# Nanobody mutations at an interface with N-acetylglutamate synthase

The target was N-acetylglutamate synthase from *Fictibacillus*.

Target sequence: MATYHNKKFVSVPVHDADSPIFFTCIQEGLIVHATYTGEEIQCGRFVGMVNQHGELHFTYHHVNTKNELRSGEGRLFPERLSDGSLKLSGSWQGMNGWAIESMLCYSQSANKLKTSV

Starting nanobody, numbered sequentially along the chain: EVQLLESGGGEVQPGGSLRLSCAASGFTVSSSYLSWYRQAPGKQREWVSYINPDGRTFYAESVKGRFTISRDNAKNTLYLQMSSLRAEDTAVYYCAKDVYDEDTGIVFPGRGVWGQGTLVTVKP

Computed backbone of the complex, before any changes:
């Protein structure tokens, strides 16, 4: 079963001034790509690959609400929670950034069987 | 027409509690992507909490463990229970309905309908 396929995630801000980022993910084999949005992000995309240790390595790019281009890379590792949902822990770094930032995301649905609906 | 109306703000001592309400009309809270935001004087608006249609809840780190978002589907109302209040929680609190595109499944936070706000003041 593909971990990220047809999954929605929300990245919870770690800094007070930040807002959540919403991801809609598609997975084909080991390749994961997503569309993401946020209060200050007009349009964002990432593409990445799951490695042999289950870690997702991705590059991202977006246009922010100030019409500035932003890009970078990140890493996420999934942990399945007891209710069947996913927690993604990791980090990201902007292309011109000098610091690595923590990243924490949660799936918006449990990975239980989605019957009949 | 879609409307949101906040209430329940007021003055409180540090360590105190308040419950904010957000009465919704023109849409069903149980099927919506709903958030609380706040804005302190002279500062940028910040996200506080979020609840999705499945009933899953998410919180900003600064309020986790102290605030609880919930909804009452029969009353079509969103709530924010605040406890262990601190001076830095002083702000106008807004509820908001995010935009959801059914065709793509994409949520656009902060671009939907907003309430007019309710003031919470935590005295020093």
């Amino acid at each position: 079963m593909a971990t990220y396929h047809n999954k929605k995630f929300v990245s919870v801000p770690v800094h007070d001034a930040d807002s959540p980022i919403f991801f809609t993910c598609i997975q084909e084999g080991l390749i994961v790509h997503a569309t993401y949005t946020g209060e200050e992000i007009q349009c964002g995309r990432f593409v990445g690959m799951v490695n042999q240790h289950g870690e997702l390595h991705f590059t991202y790019h977006h246009v922010n609400t100030k019409n500035e281009l932003r890009s970078g890379e990140g890493r996420l590792f999934p942990e399945r929670l007891s209710d069947g949902s996913l927690k993604l822990s990791g980090s990201w770094q902007g292309m011109n950034g000098w610091a690595i930032e923590s990243m924490l995301c949660y799936s918006q649905s449990a990975n239980k069987l989605k019957t009949s609906v | 027409e879609v409307q949101l109306l906040e209430s329940g703000g007021g003055e409180v001592q540090p360590g105190g509690s308040l419950r904010l309400s957000c009465a919704a009309s023109g849409f069903t809270v149980s099927s919506s992507y709903l958030s609380w935001y706040r804005q302190a004087p002279g500062k940028q608006r910040e996200w506080v909490s979020y609840i999705n249609p499945d009933g899953r809840t998410f919180y900003a780190e600064s309020v986790k463990g102290r605030f609880t978002i919930s909804r009452d589907n029969a009353k079509n109302t969103l709530y924010l229970q605040m406890s262990s209040l601190r001076a830095e929680d002083t702000a106008v609190y807004y509820c908001a309905k995010d935009v959801y595109d059914e065709d793509t499944g994409i949520v656009f936070p902060g671009r939907g309908v907003w309430g007019q706000g309710t003031l919470v003041t935590v005295k020093p």

All structures and mutational effects were predicted computationally rather than measured.

## Tyrosine 33 to phenylalanine

Mutating binder tyrosine 33 to phenylalanine was predicted to weaken binding, so the starting nanobody remained the working design. Tyr33, in CDR1, had only grazed target Gln108, yet without its hydroxyl the nanobody could not be placed reliably. So marginal a contact did not readily explain the loss.

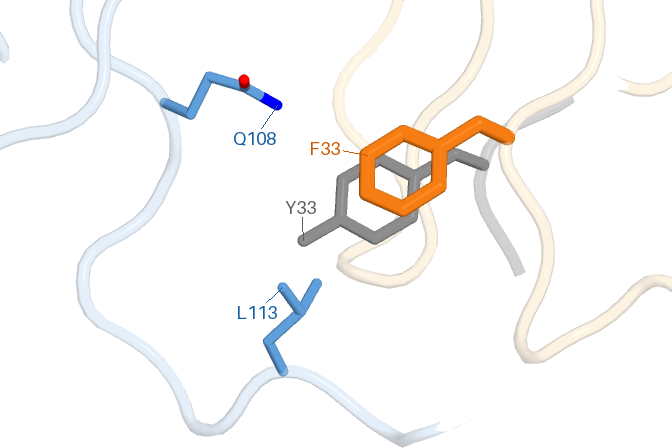
Tyrosine 33 to phenylalanine, with the old side chain in gray, the new in orange, and target Gln108 and Leu113 in blue. Only one of the repeated predictions is pictured each time, with dashes for its possible hydrogen bonds; the text follows the consensus of the predictions, so the two can differ.

## Tyrosine 50 to isoleucine

The modelled interaction became far weaker on changing binder tyrosine 50 to isoleucine. In CDR2, Tyr50 had rested against target Phe22 and Gln108 and hydrogen-bonded to the latter. The variant had no dependable binding geometry, suggesting that a branched aliphatic group could not replace the flat ring.

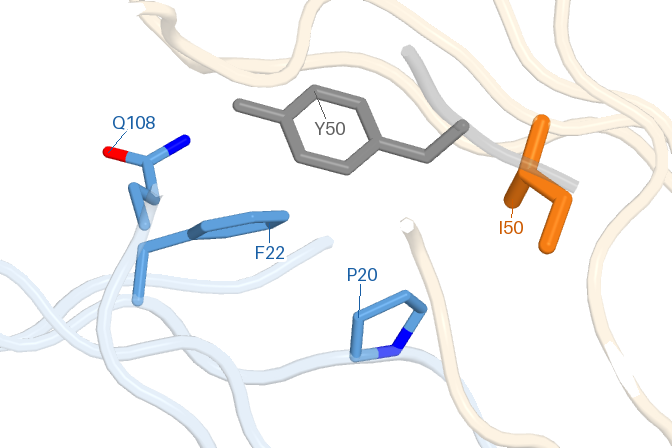
Tyrosine 50 to isoleucine, beside target Pro20, Phe22 and Gln108.

## Proline 109 to phenylalanine

Changing binder proline 109 to phenylalanine was predicted to destabilize the complex severely. Pro109, in CDR3, had nestled against target Phe22 and Gly38, whereas the variant's position was uncertain. Proline is compact and restricts the backbone, so added bulk or a looser loop may have been responsible.

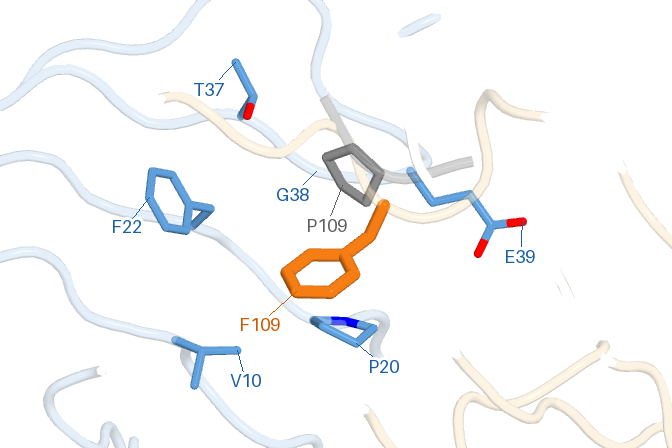
Proline 109 to phenylalanine, near target Phe22, Thr37 and Gly38.

## Tyrosine 50 to methionine

Binder tyrosine 50 to methionine was predicted to be very harmful. No credible arrangement replaced the tyrosine's contacts with target Phe22 and Gln108. Methionine is hydrophobic but flexible, which suggested that nonpolar character alone was insufficient here.

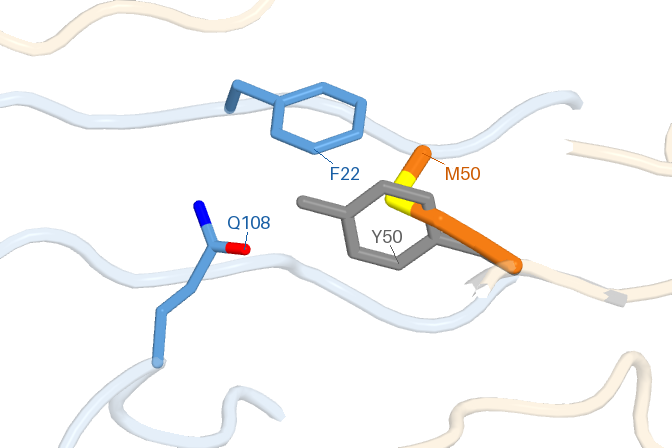
Tyrosine 50 to methionine, overlaid on the earlier pose with target Phe22 and Gln108.

## Phenylalanine 58 to asparagine

Predicted binding weakened sharply with the mutation of binder phenylalanine 58 to asparagine. This CDR2 ring had covered target Val10 and Tyr106, and the variant could not be positioned with confidence. A small polar amide was probably a poor partner for that hydrophobic patch.

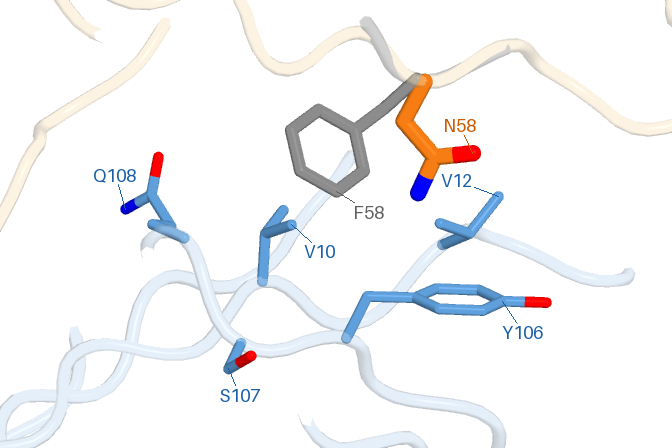
Phenylalanine 58 to asparagine, overlaid on the earlier pose near target Val10, Val12 and Tyr106.

## Tyrosine 50 to asparagine

Mutating binder tyrosine 50 to asparagine greatly weakened the modelled interaction and left the binding mode unresolved. Asparagine can form hydrogen bonds, but it probably lacked both the reach toward target Gln108 and the broad surface that tyrosine had presented to target Phe22.

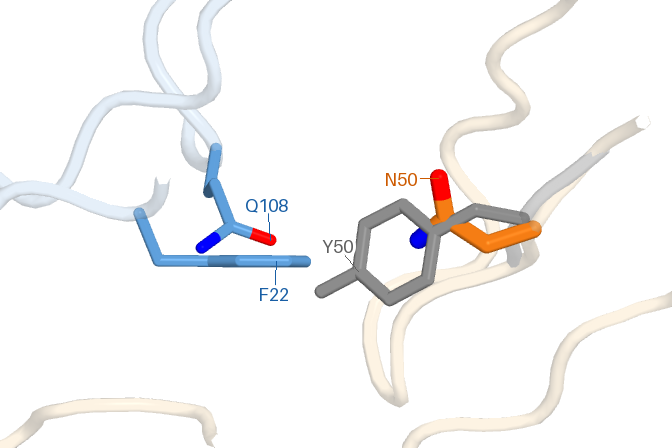
Tyrosine 50 to asparagine, superimposed on the earlier pose with target Phe22 and Gln108.

## Arginine 111 to tyrosine

Binder arginine 111 to tyrosine was predicted to be strongly destabilizing. From CDR3, Arg111 had hydrogen-bonded to the backbone of target Gly38 and Ile41. The variant lacked a well-defined pose, plausibly because a hydroxyl cannot bridge backbone carbonyls as arginine's guanidinium group can.

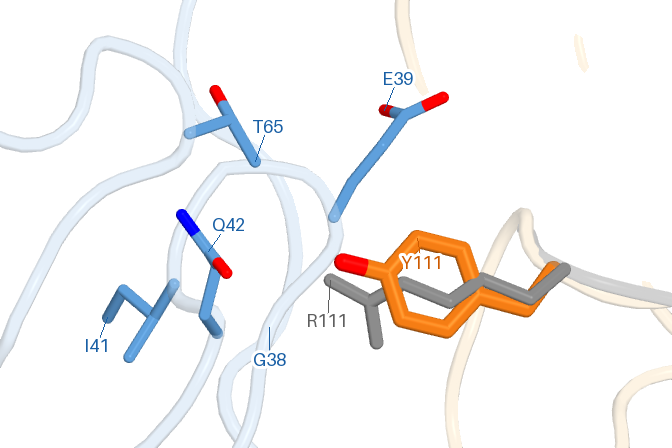
Arginine 111 to tyrosine, overlaid on the earlier pose near target Gly38, Glu39 and Ile41.

## Arginine 111 to glycine

A much weaker modelled interaction also followed the change of binder arginine 111 to glycine. No side chain remained to reach the backbone of target Gly38 and Ile41, and no reliable complex emerged. Greater flexibility in CDR3 may have added to the cost.

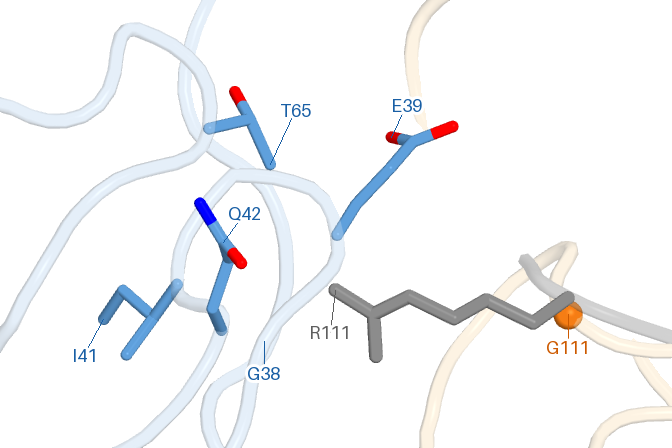
Arginine 111 to glycine, superimposed on the earlier pose near target Gly38 and Ile41.

## Proline 109 to lysine

Changing binder proline 109 to lysine was predicted to weaken binding greatly. The variant's contacts could not be assigned, but a long, charged chain seemed ill suited to the snug site that proline had occupied against target Phe22 and Gly38.

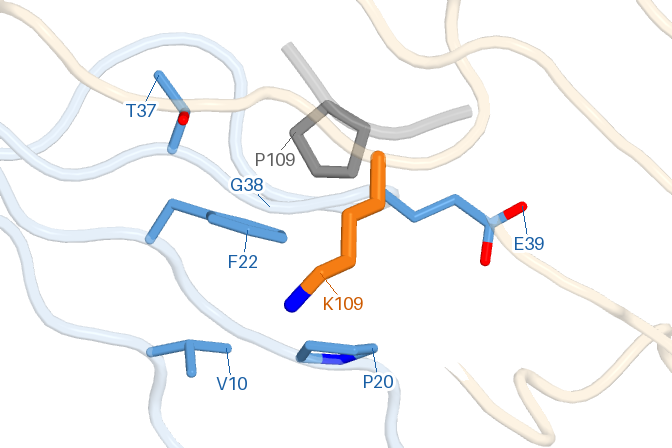
Proline 109 to lysine, overlaid on the earlier pose near target Phe22, Gly38 and Glu39.

## Arginine 111 to asparagine

The mutation of binder arginine 111 to asparagine was predicted to be highly harmful, and gave no trustworthy pose. Although its amide can donate hydrogen bonds, asparagine is uncharged and was probably too short to engage the backbone of target Gly38 and Ile41.

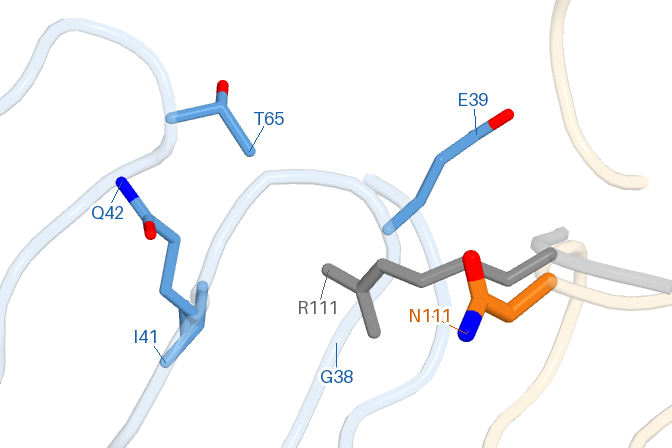
Arginine 111 to asparagine, placed on the earlier pose near target Gly38 and Ile41.

## Proline 109 to tyrosine

Binder proline 109 to tyrosine severely destabilized the predicted complex, leaving the nanobody's placement uncertain. As with phenylalanine, a large aromatic group apparently could not reproduce the fit of a small, rigid ring against target Phe22 and Gly38.

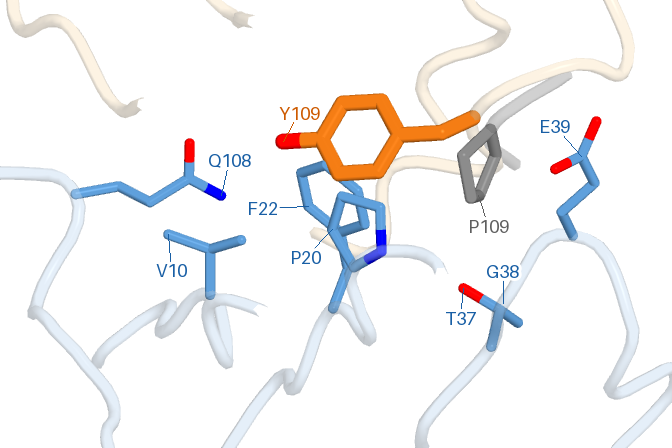
Proline 109 to tyrosine, overlaid on the earlier pose near target Phe22, Thr37 and Gly38.

## Asparagine 52 to leucine

Changing binder asparagine 52 to leucine made the modelled interaction far stronger, and this variant became the working design. Asn52, in CDR2, had hydrogen-bonded to the backbone of target Gln108. Leucine instead lay against target Phe22 and Gln108, suggesting that covering the aromatic surface was worth more than the polar bond.

Neighbouring contacts shifted as well. Binder Tyr33 gained packing with target Phe22 and a hydrogen bond to Gln108, while binder Trp47 reached target Ser19. Binder Tyr50 lost both its packing and its hydrogen bond with target Gln108. The benefit may therefore have come partly from this wider rearrangement.

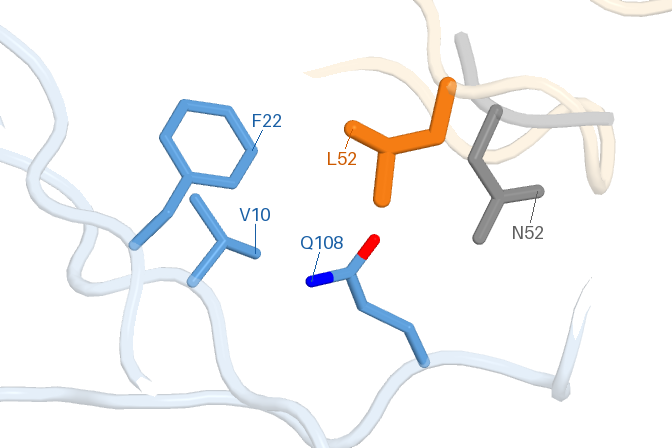
Asparagine 52 to leucine, beside target Val10, Phe22 and Gln108.

## Arginine 56 to phenylalanine

In the working design carrying Leu52, binder arginine 56 to phenylalanine was predicted to weaken binding and was not kept. This CDR2 arginine had hydrogen-bonded to the backbone of target Ser107, whereas phenylalanine found no lasting contact. Binder Tyr33 also lost its hold on target Phe22 and Gln108, so the polar link may have steadied nearby parts of the interface.

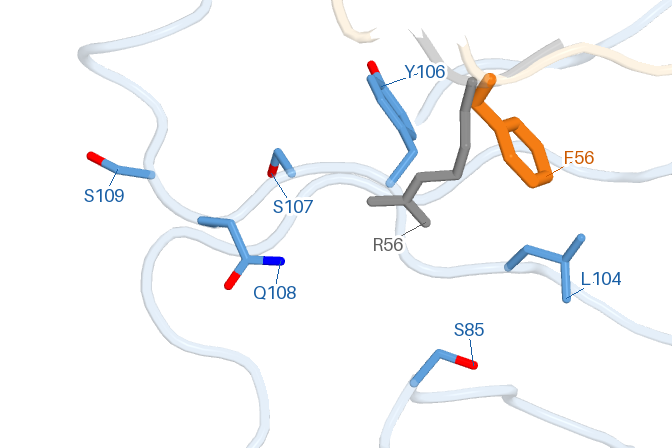
Arginine 56 to phenylalanine, near target Ser85, Tyr106 and Ser107.

## Proline 109 to phenylalanine alongside Leu52

With Leu52 present, binder proline 109 to phenylalanine was again predicted to be very harmful. Pro109 had been touching target Phe22, Thr37 and Gly38, and the variant yielded no convincing complex. The improved CDR2 packing evidently did not compensate for disturbing this part of CDR3.

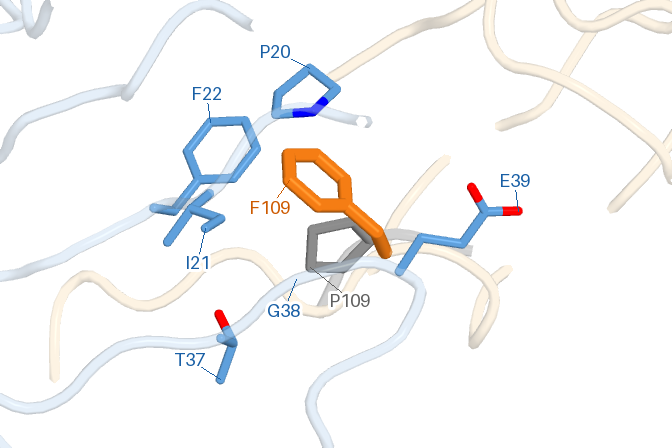
Proline 109 to phenylalanine, superimposed on the earlier pose near target Phe22, Thr37 and Gly38.

## Phenylalanine 58 to leucine

Binder phenylalanine 58 to leucine was predicted to strengthen binding, and it joined Leu52 in the working design. Phe58 had contacted target Val10, Val12 and Tyr106; leucine kept Val10 and exchanged the others for Pro20. Binder Tyr33 gained a hydrogen bond to target Tyr106, and binder Asp54 settled against target Ser107. Unlike asparagine, leucine preserved hydrophobic character, while its smaller size may have let neighbouring residues fit more closely.

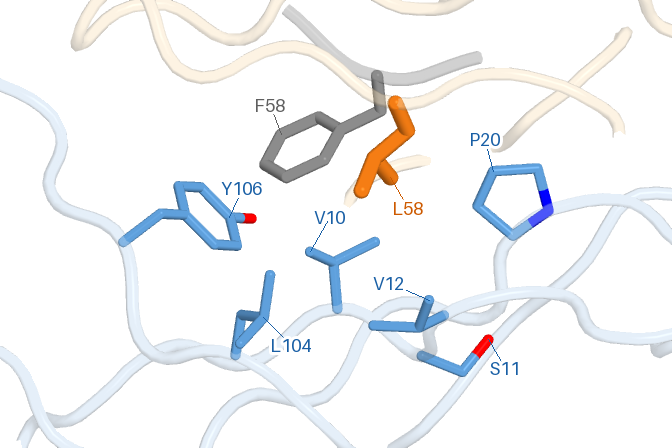
Phenylalanine 58 to leucine, among target Val10, Val12, Pro20 and Tyr106.

## Phenylalanine 108 to tyrosine

Mutating binder phenylalanine 108 to tyrosine was predicted to be harmless but of no clear benefit, and the working design was unchanged. In CDR3, Phe108 had only brushed target Thr37, whereas tyrosine leaned on it more fully. Binder Tyr100 switched its hydrogen bond from target Gln108 to Lys8. Meanwhile, binder Pro53 lost contact with target Gln108, and binder Gly105 lost its backbone bond to target Lys8. These gains and losses appeared to cancel.

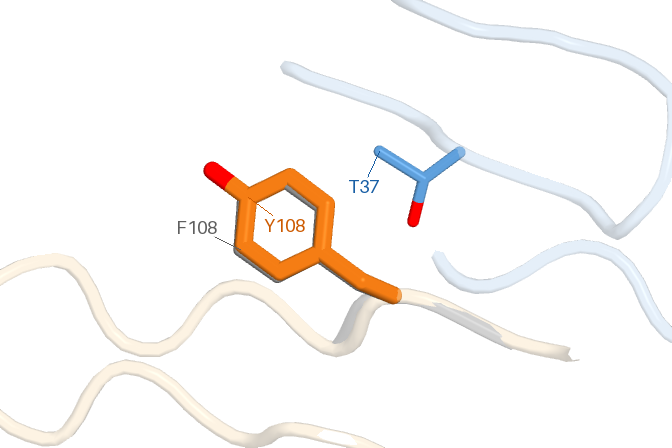
Phenylalanine 108 to tyrosine, beside target Thr37.

## Tyrosine 50 to arginine

The change of binder tyrosine 50 to arginine was predicted to destabilize the complex greatly, and no reliable pose remained. In the working design, Tyr50 contacted only target Phe22. Its sensitivity even without the hydrogen bond to target Gln108 pointed to aromatic packing as its likely contribution.

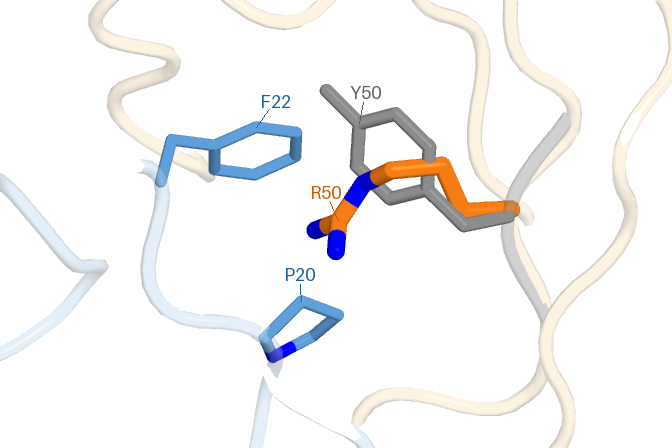
Tyrosine 50 to arginine, overlaid on the earlier pose with target Pro20 and Phe22.

## Glycine 105 to serine

Binder glycine 105 to serine left the modelled interaction essentially unchanged and was not carried forward. The backbone of this CDR3 glycine had hydrogen-bonded to target Lys8 and Thr24. Serine retained only the bond to Thr24, suggesting that a small side chain was tolerated and the Lys8 contact was dispensable.

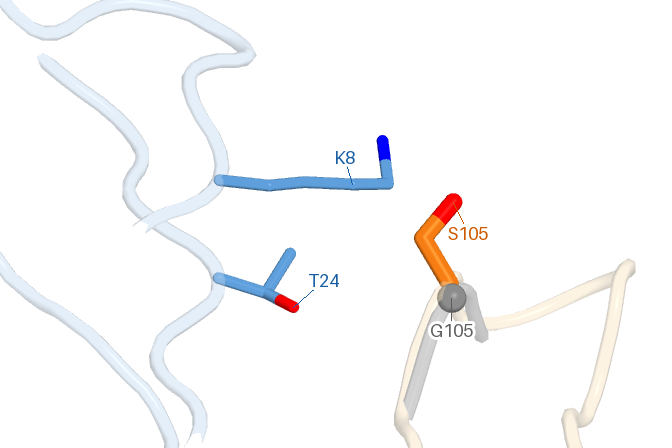
Glycine 105 to serine, beside target Lys8 and Thr24.

## Final design and target preferences

The best design combined asparagine 52 to leucine with phenylalanine 58 to leucine. Its modelled interaction was far stronger than that of the starting nanobody, although confidence in the predicted interface was moderate.

Final sequence: EVQLLESGGGEVQPGGSLRLSCAASGFTVSSSYLSWYRQAPGKQREWVSYILPDGRTLYAESVKGRFTISRDNAKNTLYLQMSSLRAEDTAVYYCAKDVYDEDTGIVFPGRGVWGQGTLVTVKP

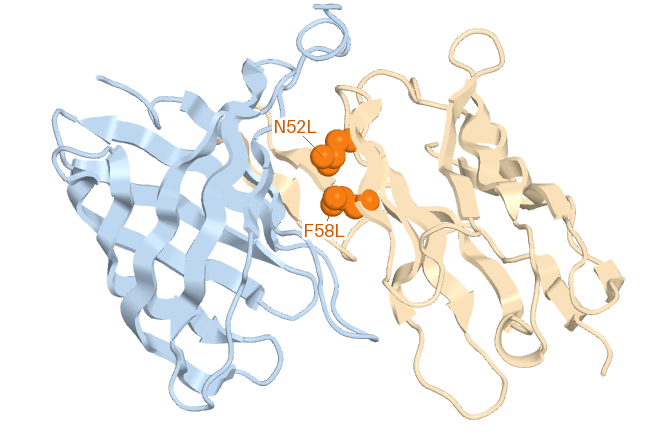
The final complex, with the target in pale blue, the binder in pale orange, and binder Leu52 and Leu58 side chains as orange spheres.

The predictions favored a binder that surrounded target Phe22 with well-fitted nonpolar surface, supplied by binder Tyr33, Tyr50, Leu52, Val107 and Pro109. They preferred tyrosine to phenylalanine at binder position 33, with an aromatic ring at 50, leucine at 52 and compact, rigid proline at 109. At position 58, a medium-sized hydrophobic side chain suited target Val10 and Pro20.

Around this core, they favored long hydrogen-bond donors at binder positions 56 and 111. In the final design, Arg56 reached the target backbone at Cys105, and Arg111 did so at Gly38, Glu39 and Ile41. In the binder framework, Arg45 formed a salt bridge with target Glu39, and Trp47 lay against target Pro13, Ser19 and Pro20, though neither these positions nor binder Val107 were varied.

Conservative mutations at binder positions 105 and 108 made little predicted difference. The predictions argued against non-aromatic residues at 50, bulky or charged residues at 109, a small polar residue at 58, and removal of the Tyr33 hydroxyl or the arginines at 56 and 111.